Mutational analysis of a minibinder against a CysB-like transcriptional regulator

The site on this actinomycete CysB-like protein poses a mixed chemical problem. A short strand offers backbone hydrogen bonds and a glutamate, while the helix beside it presents leucines, a phenylalanine and a histidine. A binder must satisfy the polar groups while covering the nonpolar ones. All structures and binding effects described here come from computer prediction, not laboratory measurement.

Target sequence: MLAAGEGAYLYLLGEVVRAVPGLRLLNGDRARTLAAVRTGRADVGVAVLDVLPADLEAVPLARYPQVLVVPPDHPLAARTAVELRDLAGSALVVPPAPGPHRVALERALRAADVPWTVAVEAAGWPLLLHFAALGVGPAVVNGCVRTPPGLVRREITDLPPVPYHAVHVPGRTDPACADLLAAVRAHVPG

Starting binder sequence: GVLERVRIPPENLTDDVLRLFARYGREAREAVAAADPDDQAVPRFAPRPDGWFVFEIDVLPVGAS

In silico complex, binder last:
Amino acid sequence: MLAAGEGAYLYLLGEVVRAVPGLRLLNGDRARTLAAVRTGRADVGVAVLDVLPADLEAVPLARYPQVLVVPPDHPLAARTAVELRDLAGSALVVPPAPGPHRVALERALRAADVPWTVAVEAAGWPLLLHFAALGVGPAVVNGCVRTPPGLVRREITDLPPVPYHAVHVPGRTDPACADLLAAVRAHVPG
Amino acid sequence: GVLERVRIPPENLTDDVLRLFARYGREAREAVAAADPDDQAVPRFAPRPDGWFVFEIDVLPVGAS
Repeated sequence: MLAAGEGAYLYLLGEVVRAVPGLRLLNGDRARTLAAVRTGRADVGVAVLDVLPADLEAVPLARYPQVLVVPPDHPLAARTAVELRDLAGSALVVPPAPGPHRVALERALRAADVPWTVAVEAAGWPLLLHFAALGVGPAVVNGCVRTPPGLVRREITDLPPVPYHAVHVPGRTDPACADLLAAVRAHVPG
Repeated sequence: GVLERVRIPPENLTDDVLRLFARYGREAREAVAAADPDDQAVPRFAPRPDGWFVFEIDVLPVGAS
């Protein structure tokens, strides 16, 4: 069994699911993913981990920039790249707290002394992108997302990349864990 | 469980945003019914005490309220 969040399934794990016949899937946030691995309900989990858990083996998979997504007529669409200071005074389309992407963004904006407000909070990258398409505000999303036609993406160059890991219980060498981990390492873009 | 959750201030509740909520509610009803006929998606849209609005889609057993 594989455990991961919706974003990982939508954008990272498609080839893994195709490559492993009869793979069972659990969809949940980071906390649910880690709990499923700890209890043995899942053999491998995939999650964003800034701080590695002391009780699990964590294997680096991929790092993605966080990106700004705007309509093509937005002033920032004319830039090839964006810095946090360019967001000063913006009302942003963001995921809800205390998610790892939201926490990382808040920390970075505070450290850069950049004022900002929330235009809308929405759970899920596709929904955040829809608000950006409607012009509600610039969206800050995981760089692993597929940008819809008609929207412009710009890397936020001074926002730390998002670190995805595979996690499993230490010392597992059985095929259910080892073969799935090998498939995840082989098929996650990175 | 809840499929979608949005918090939005009233100044951003444009007609386009309200149509988006209606579309998501309709699509969720169709997707949930197709995946498991014993479940239904229930869209909810309501103000909160802080003046913001919450849109969410609950997944509930058919025949629950």

The 65-residue binder lays its first strand along target Val120 to Ala123 and its first helix against target Leu127, His130, Phe131 and Leu134. Mutated residues always belong to the binder, and their contact partners to the target. Each candidate is made from, and compared with, the current lead, initially the starting design.

(1) Glu27→Arg in the first helix and Asp39→Leu in the second strand replace acidic residues that make no lasting target contact. The pair is predicted to be neutral. Neither new side chain engages the target, and the current lead stands.

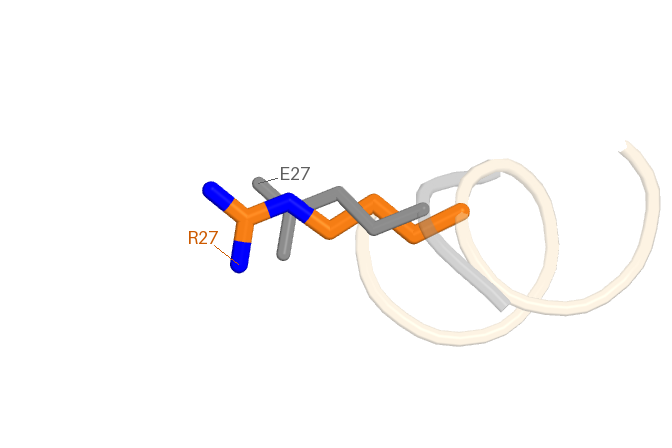
Glu27→Arg, with no target residue near enough to draw; throughout the close-ups, old side chains are gray, new ones orange and target residues blue. The close-ups each come from a single predicted structure, whose polar contacts are dashed; the text counts only contacts that most of the models share.

(2) Glu4→Lys, Asn12→Gln and Leu20→Phe are combined. Glu4 grazes Ala123 and Leu127, Asn12 hydrogen-bonds to the Ala119 backbone and touches Val136, and Leu20 rests against His130, Phe131 and Leu134. The candidate performs comparably in silico and is not retained. Lys4 meets Leu127 and forms a salt bridge with target Glu6, Gln12 keeps only Val136, and Phe20 trades Leu134 for Leu127. Binder Val6 also loses Leu127, and binder Asp16 loses Leu134, so gains and losses may cancel.

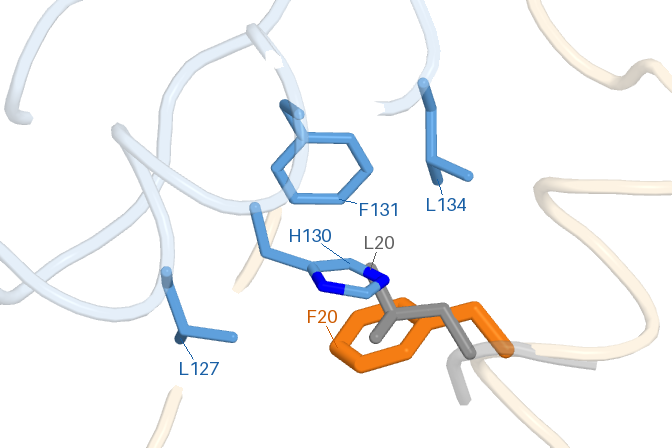
Leu20→Phe beside target Leu127, His130, Phe131 and Leu134.

(3) Val6→Met and Arg7→Ser alter the first strand. Val6 contacts Leu127 and Phe131, while Arg7 lies against Glu121, forming both a backbone hydrogen bond and a salt bridge. This candidate is predicted to bind worse. The binder sits differently, and neither new residue holds a contact. Serine cannot replace the charge pairing, and methionine may fit less well than compact valine.

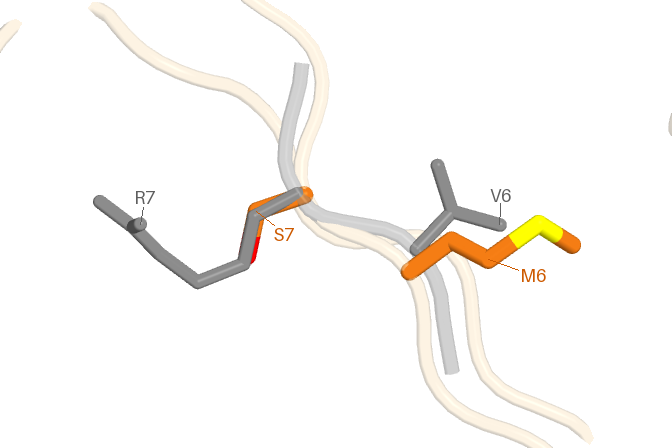
Val6→Met and Arg7→Ser in superposed binders, with no target residue within drawing range.

(4) Pro9→Tyr changes a loop residue that brushes Ala119, and Tyr24→Ala changes a helix residue that contacts Leu127 and His130, hydrogen-bonding to the latter. Together they are predicted to be strongly deleterious. No reliable binding arrangement emerges. Alanine is probably too short to cover Leu127, although the loop may also suffer without its rigid proline.

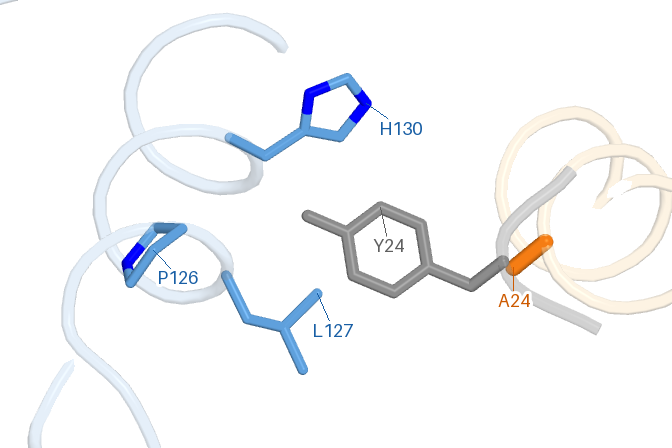
Tyr24→Ala near target Pro126, Leu127 and His130.

(5) Arg7→Trp, Asn12→Ile and Tyr24→Ile replace the residues that hydrogen-bond to Glu121, Ala119 and His130, respectively. The candidate underperforms in silico. It adopts another orientation, in which none of the new residues keeps hold of the target. Added hydrophobic surface seems a poor substitute for these polar side chains.

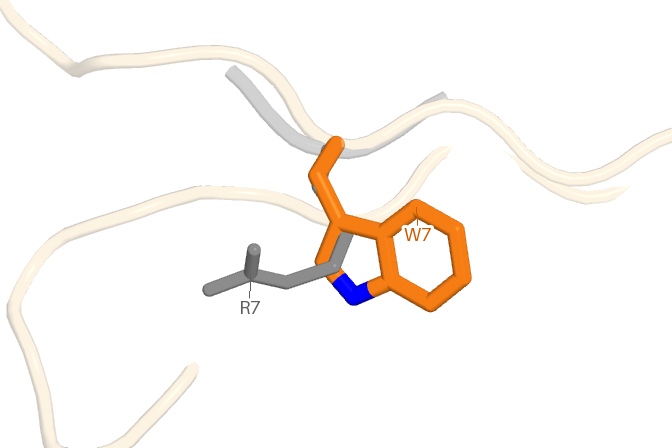
Arg7→Trp in superposed binders, with no target residue nearby.

(6) Ile8→Val shortens the strand residue touching Val120, and Leu20→Val shortens the helix residue touching His130, Phe131 and Leu134. The result is predicted to bind far worse. Its placement on the target is uncertain. Both mutations preserve hydrophobicity but reduce reach, which may leave gaps, and valine is also less suited to a helix than leucine.

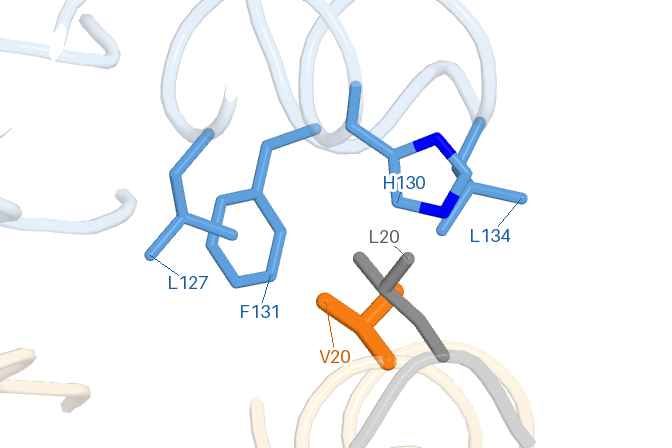
Leu20→Val with target Leu127, His130, Phe131 and Leu134.

(7) Pro9→Phe, Asp16→Val and Phe21→Tyr affect residues that skim Ala119, lean on Leu134 and contact Phe131, respectively. In silico, this combination underperforms severely. No dependable complex is obtained. Possible causes include a hydroxyl in a nonpolar contact, a β-branched residue in the helix and, as in candidate 4, an aromatic replacing the loop proline.

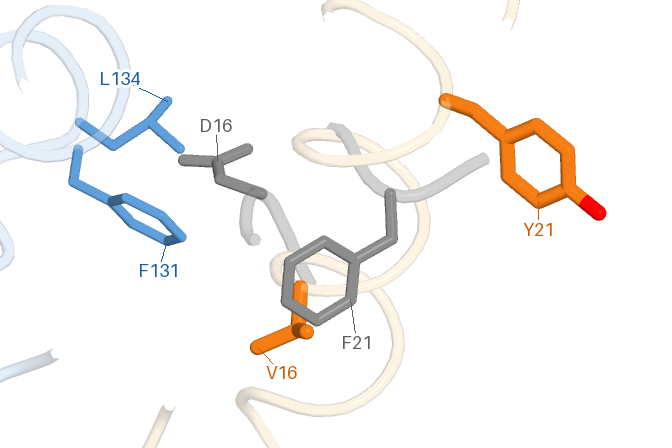
Phe21→Tyr and Asp16→Val overlaid on the current lead's pose, with target Phe131 and Leu134.

(8) Arg7→Tyr, Asn12→Leu and Leu20→Tyr replace the partners of Glu121, of Ala119 and Val136, and of the patch around Phe131. The set is predicted to be highly deleterious. The binder shifts, leaving all three positions without persistent contacts. Since phenylalanine at position 20 and glutamine at 12 are tolerated in candidate 2, ring size or loss of the Ala119 bond alone seems an insufficient explanation. The missing salt bridge and the hydroxyl at position 20 are plausible contributors.

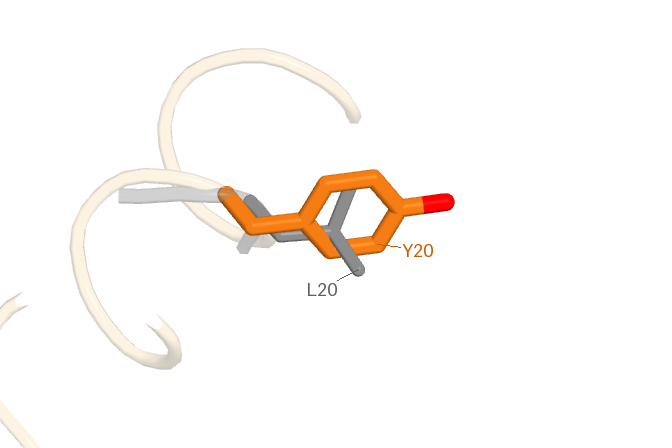
Leu20→Tyr in superposed binders, with no target residue close enough to show.

(9) Glu4→Val, Ile8→Gly and Val17→Ile are introduced where Glu4 lightly meets Ala123 and Leu127, Ile8 contacts Val120, and Val17 contacts Phe131. Much weaker binding is predicted. The binder cannot be positioned with any certainty. Glycine is the likeliest cause, since it removes the side chain facing Val120 and loosens the strand, but its effect is not isolated.

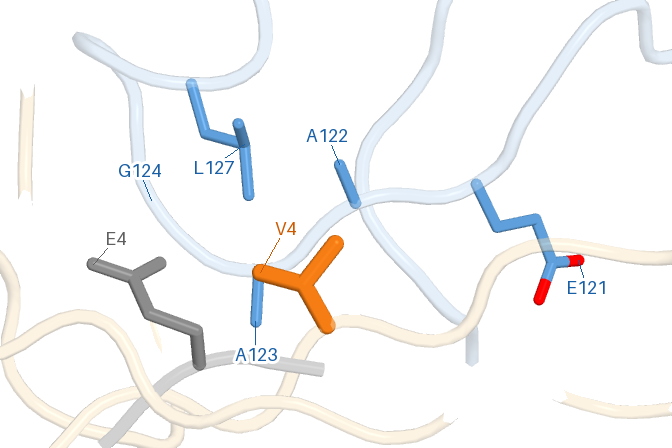
Glu4→Val overlaid on the current lead's pose, near target Glu121, Ala123 and Leu127.

(10) Tyr24→Arg, Ala33→Pro and Trp52→Phe are combined. Tyr24 engages Leu127 and His130, Ala33 in the first helix has no stable target partner, and Trp52 in the third strand contacts Val118. The candidate outperforms in silico and becomes the current lead. Arg24 keeps Leu127, probably through its long aliphatic stem, without the His130 hydrogen bond. Phe52 keeps Val118, and Pro33 makes no steady contact. Elsewhere, binder Val6 exchanges Leu127 for Ala122, Pro9 settles against Ala119, and Arg5 loses its backbone bond to Ala123. A subtly reseated strand may explain the gain, which cannot be assigned to one mutation.

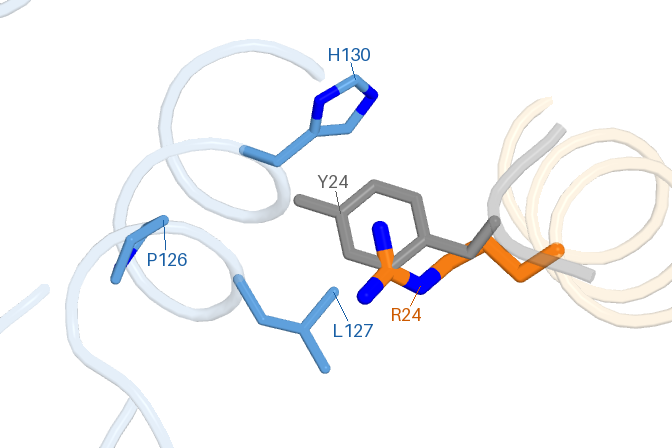
Tyr24→Arg near target Pro126, Leu127 and His130.

(11) Phe21→Leu, Arg23→Pro and Arg24→His all fall in the first helix, where Phe21 contacts Phe131, Arg23 just reaches His130, and Arg24 lies on Leu127. The candidate is predicted to bind much worse. No convincing bound arrangement is found. Proline within a helix removes a backbone hydrogen bond and could distort this whole binding face.

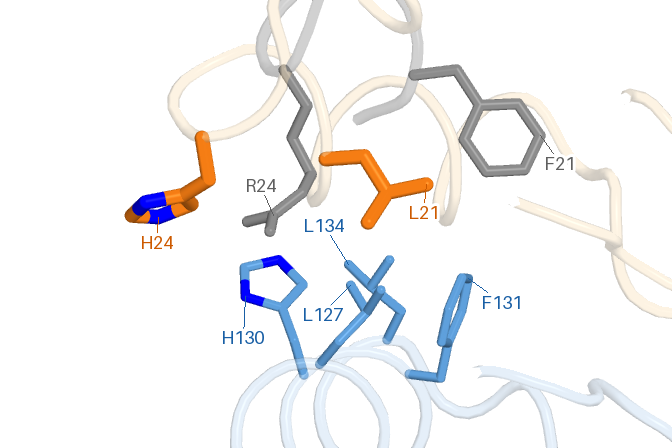
Arg24→His and Phe21→Leu overlaid on the current lead's pose, with target Leu127, His130, Phe131 and Leu134.

(12) Leu20→Val and Arg24→Asn shorten residues a helical turn apart, the former against His130 and Phe131 and the latter against Leu127. The predicted effect is strongly deleterious. The binding mode is left unresolved. As in candidates 4 and 6, shorter side chains at these positions may fail to reach the target helix.

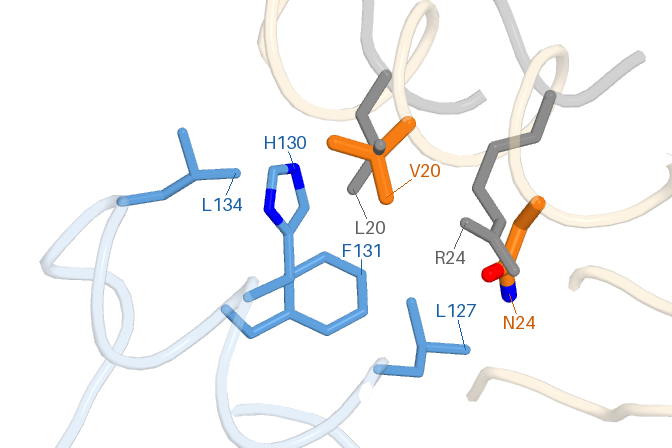
Leu20→Val and Arg24→Asn facing target Leu127, His130, Phe131 and Leu134.

(13) Val6→Phe, Arg7→Pro and Ile8→Val rewrite the strand segment that meets Ala122 and Phe131, Glu121, and Val120, respectively. This candidate underperforms by a wide margin in silico. It yields no trustworthy placement. Proline has neither a backbone NH for strand pairing nor a charge for Glu121, and the flanking size changes may compound the problem.

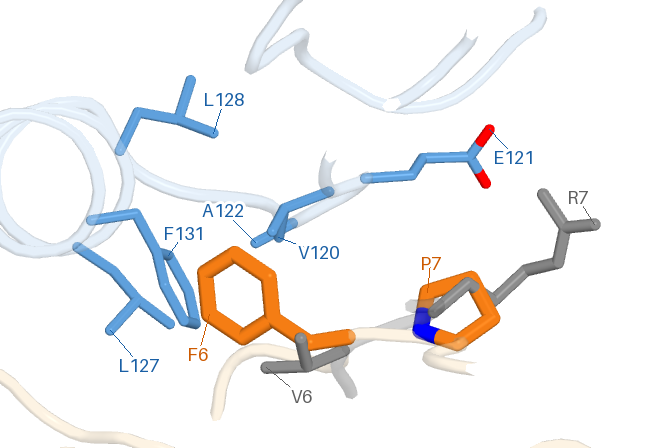
Val6→Phe and Arg7→Pro overlaid on the current lead's pose, near target Val120, Glu121, Ala122 and Phe131.

(14) Arg5→Leu replaces a residue that only skims Glu121, Ala122 and Ala123, while Val6→Pro replaces one nestled against Ala122 and Phe131. The pair is predicted to bind far worse. A defined complex is not recovered. Proline probably disturbs the strand geometry next to the Arg7 pairing, though a contribution from Leu5 is not excluded.

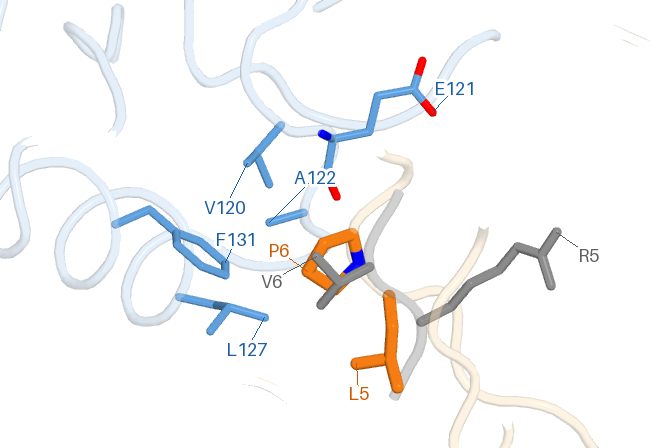
Val6→Pro and Arg5→Leu near target Glu121, Ala122, Leu127 and Phe131.

(15) Asp39→Leu and Phe45→Leu change second-strand residues with no sustained target contact. They are predicted to be beneficial and are carried into the current lead. Neither leucine engages the target, and binder Glu4 draws back from Leu127, so the contacts do not explain the gain. An effect on the binder's own fold is possible. Asp39→Leu also appears in the neutral candidate 1, but neither mutation is tested alone.

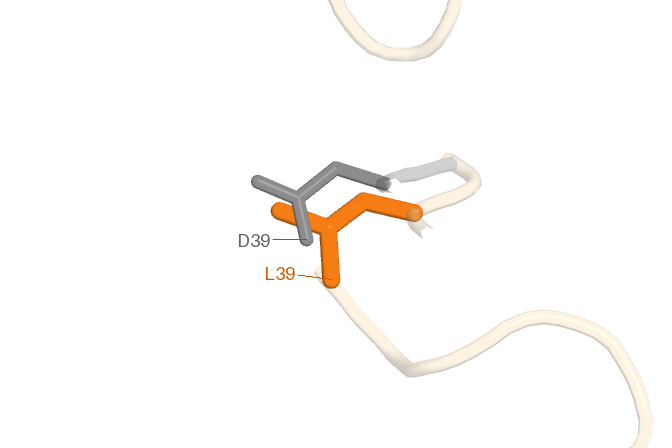
Asp39→Leu, with no target residue in drawing range.

(16) Asp38→Arg and Ala64→Glu alter the charge of loop positions that lack regular target partners. The candidate is predicted to bind about as well, and the current lead is unchanged. Both new residues remain outside the interface, where charge appears to matter little.

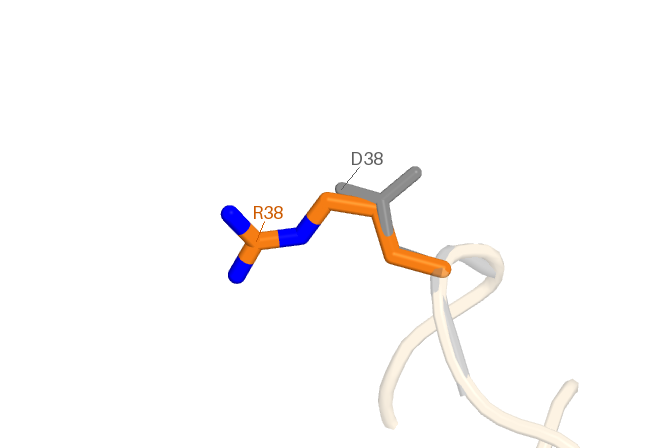
Asp38→Arg, with no target residue near enough to appear.

(17) Glu4→Gln modifies a marginal contact with Leu127, and Phe21→Leu modifies a full contact with Phe131. The combination is predicted to be neutral and is not adopted. Gln4 brushes Ala123 and Leu127, while Leu21 only grazes Phe131. Binder Leu20 gains contact with Leu127, perhaps compensating. This tolerance suggests that the large predicted loss in candidate 11 owes more to Pro23 or His24 than to Leu21.

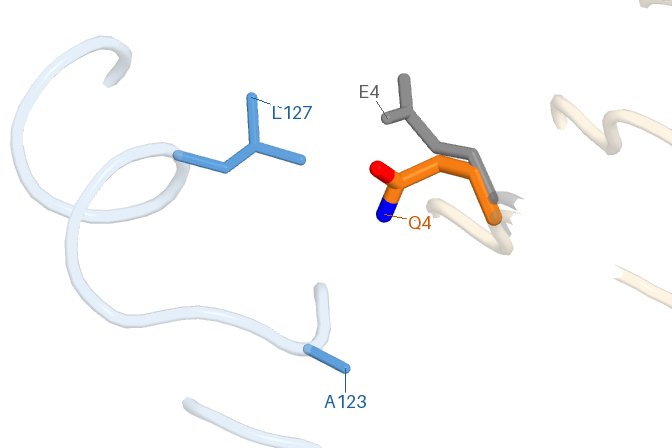
Glu4→Gln beside target Ala123 and Leu127.

(18) Val6→Tyr enlarges the residue against Ala122 and Phe131, and Arg24→Pro replaces the one against Leu127. The candidate underperforms heavily in silico. Its bound position cannot be established. Tyrosine may crowd the space that valine fills, while proline may kink the helix.

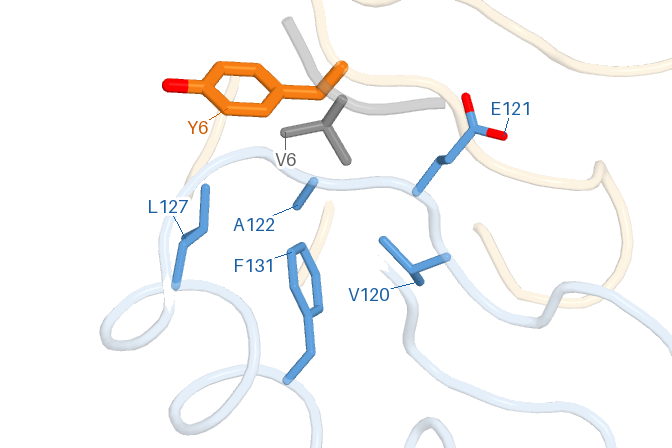
Val6→Tyr near target Glu121, Ala122, Leu127 and Phe131.

The best design overall is candidate 15, which carries Tyr24→Arg, Ala33→Pro, Asp39→Leu, Phe45→Leu and Trp52→Phe. It is predicted to bind far better than the starting design, with a confidently modelled interface.

Final binder sequence: GVLERVRIPPENLTDDVLRLFARRGREAREAVPAADPDLQAVPRLAPRPDGFFVFEIDVLPVGAS

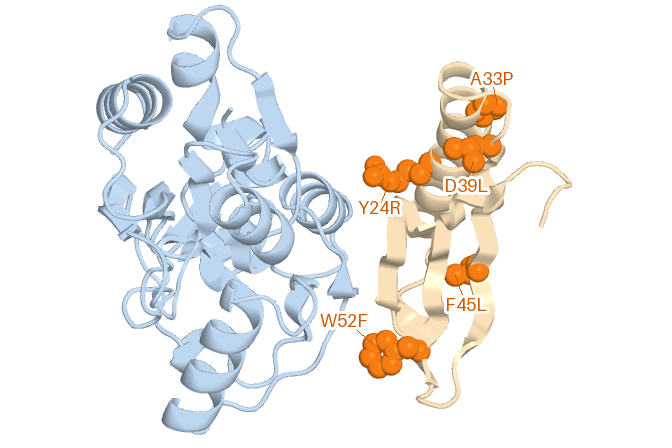
The final complex, with the target pale blue, the binder pale orange and side chains that differ from the start as orange spheres.

Because mutations are always combined, preferences at single positions remain inferences. On the binder's first strand, the predictions favor compact Val6 against target Ala122 and Phe131, Arg7 pairing with Glu121 through backbone and charge, and full-length Ile8 against Val120. In the following loop they favor Pro9 against Ala119 and an amide at position 12 beside Val136. Either aromatic tested at position 52 maintains contact with Val118.

On the binder's helix, the predictions favor leucine or phenylalanine at position 20 against target His130 and Phe131, and a long side chain such as arginine at 24 to cover Leu127. Binder Val17 and a nonpolar residue at 21 flank Phe131, while Asp16 borders Leu134. The predictions disfavor proline in the pairing strand or the contacting stretch of helix, larger residues at position 6, shorter ones at 8, 20 or 24, tyrosine at 20 or 21, and loss of the positive charge facing Glu121.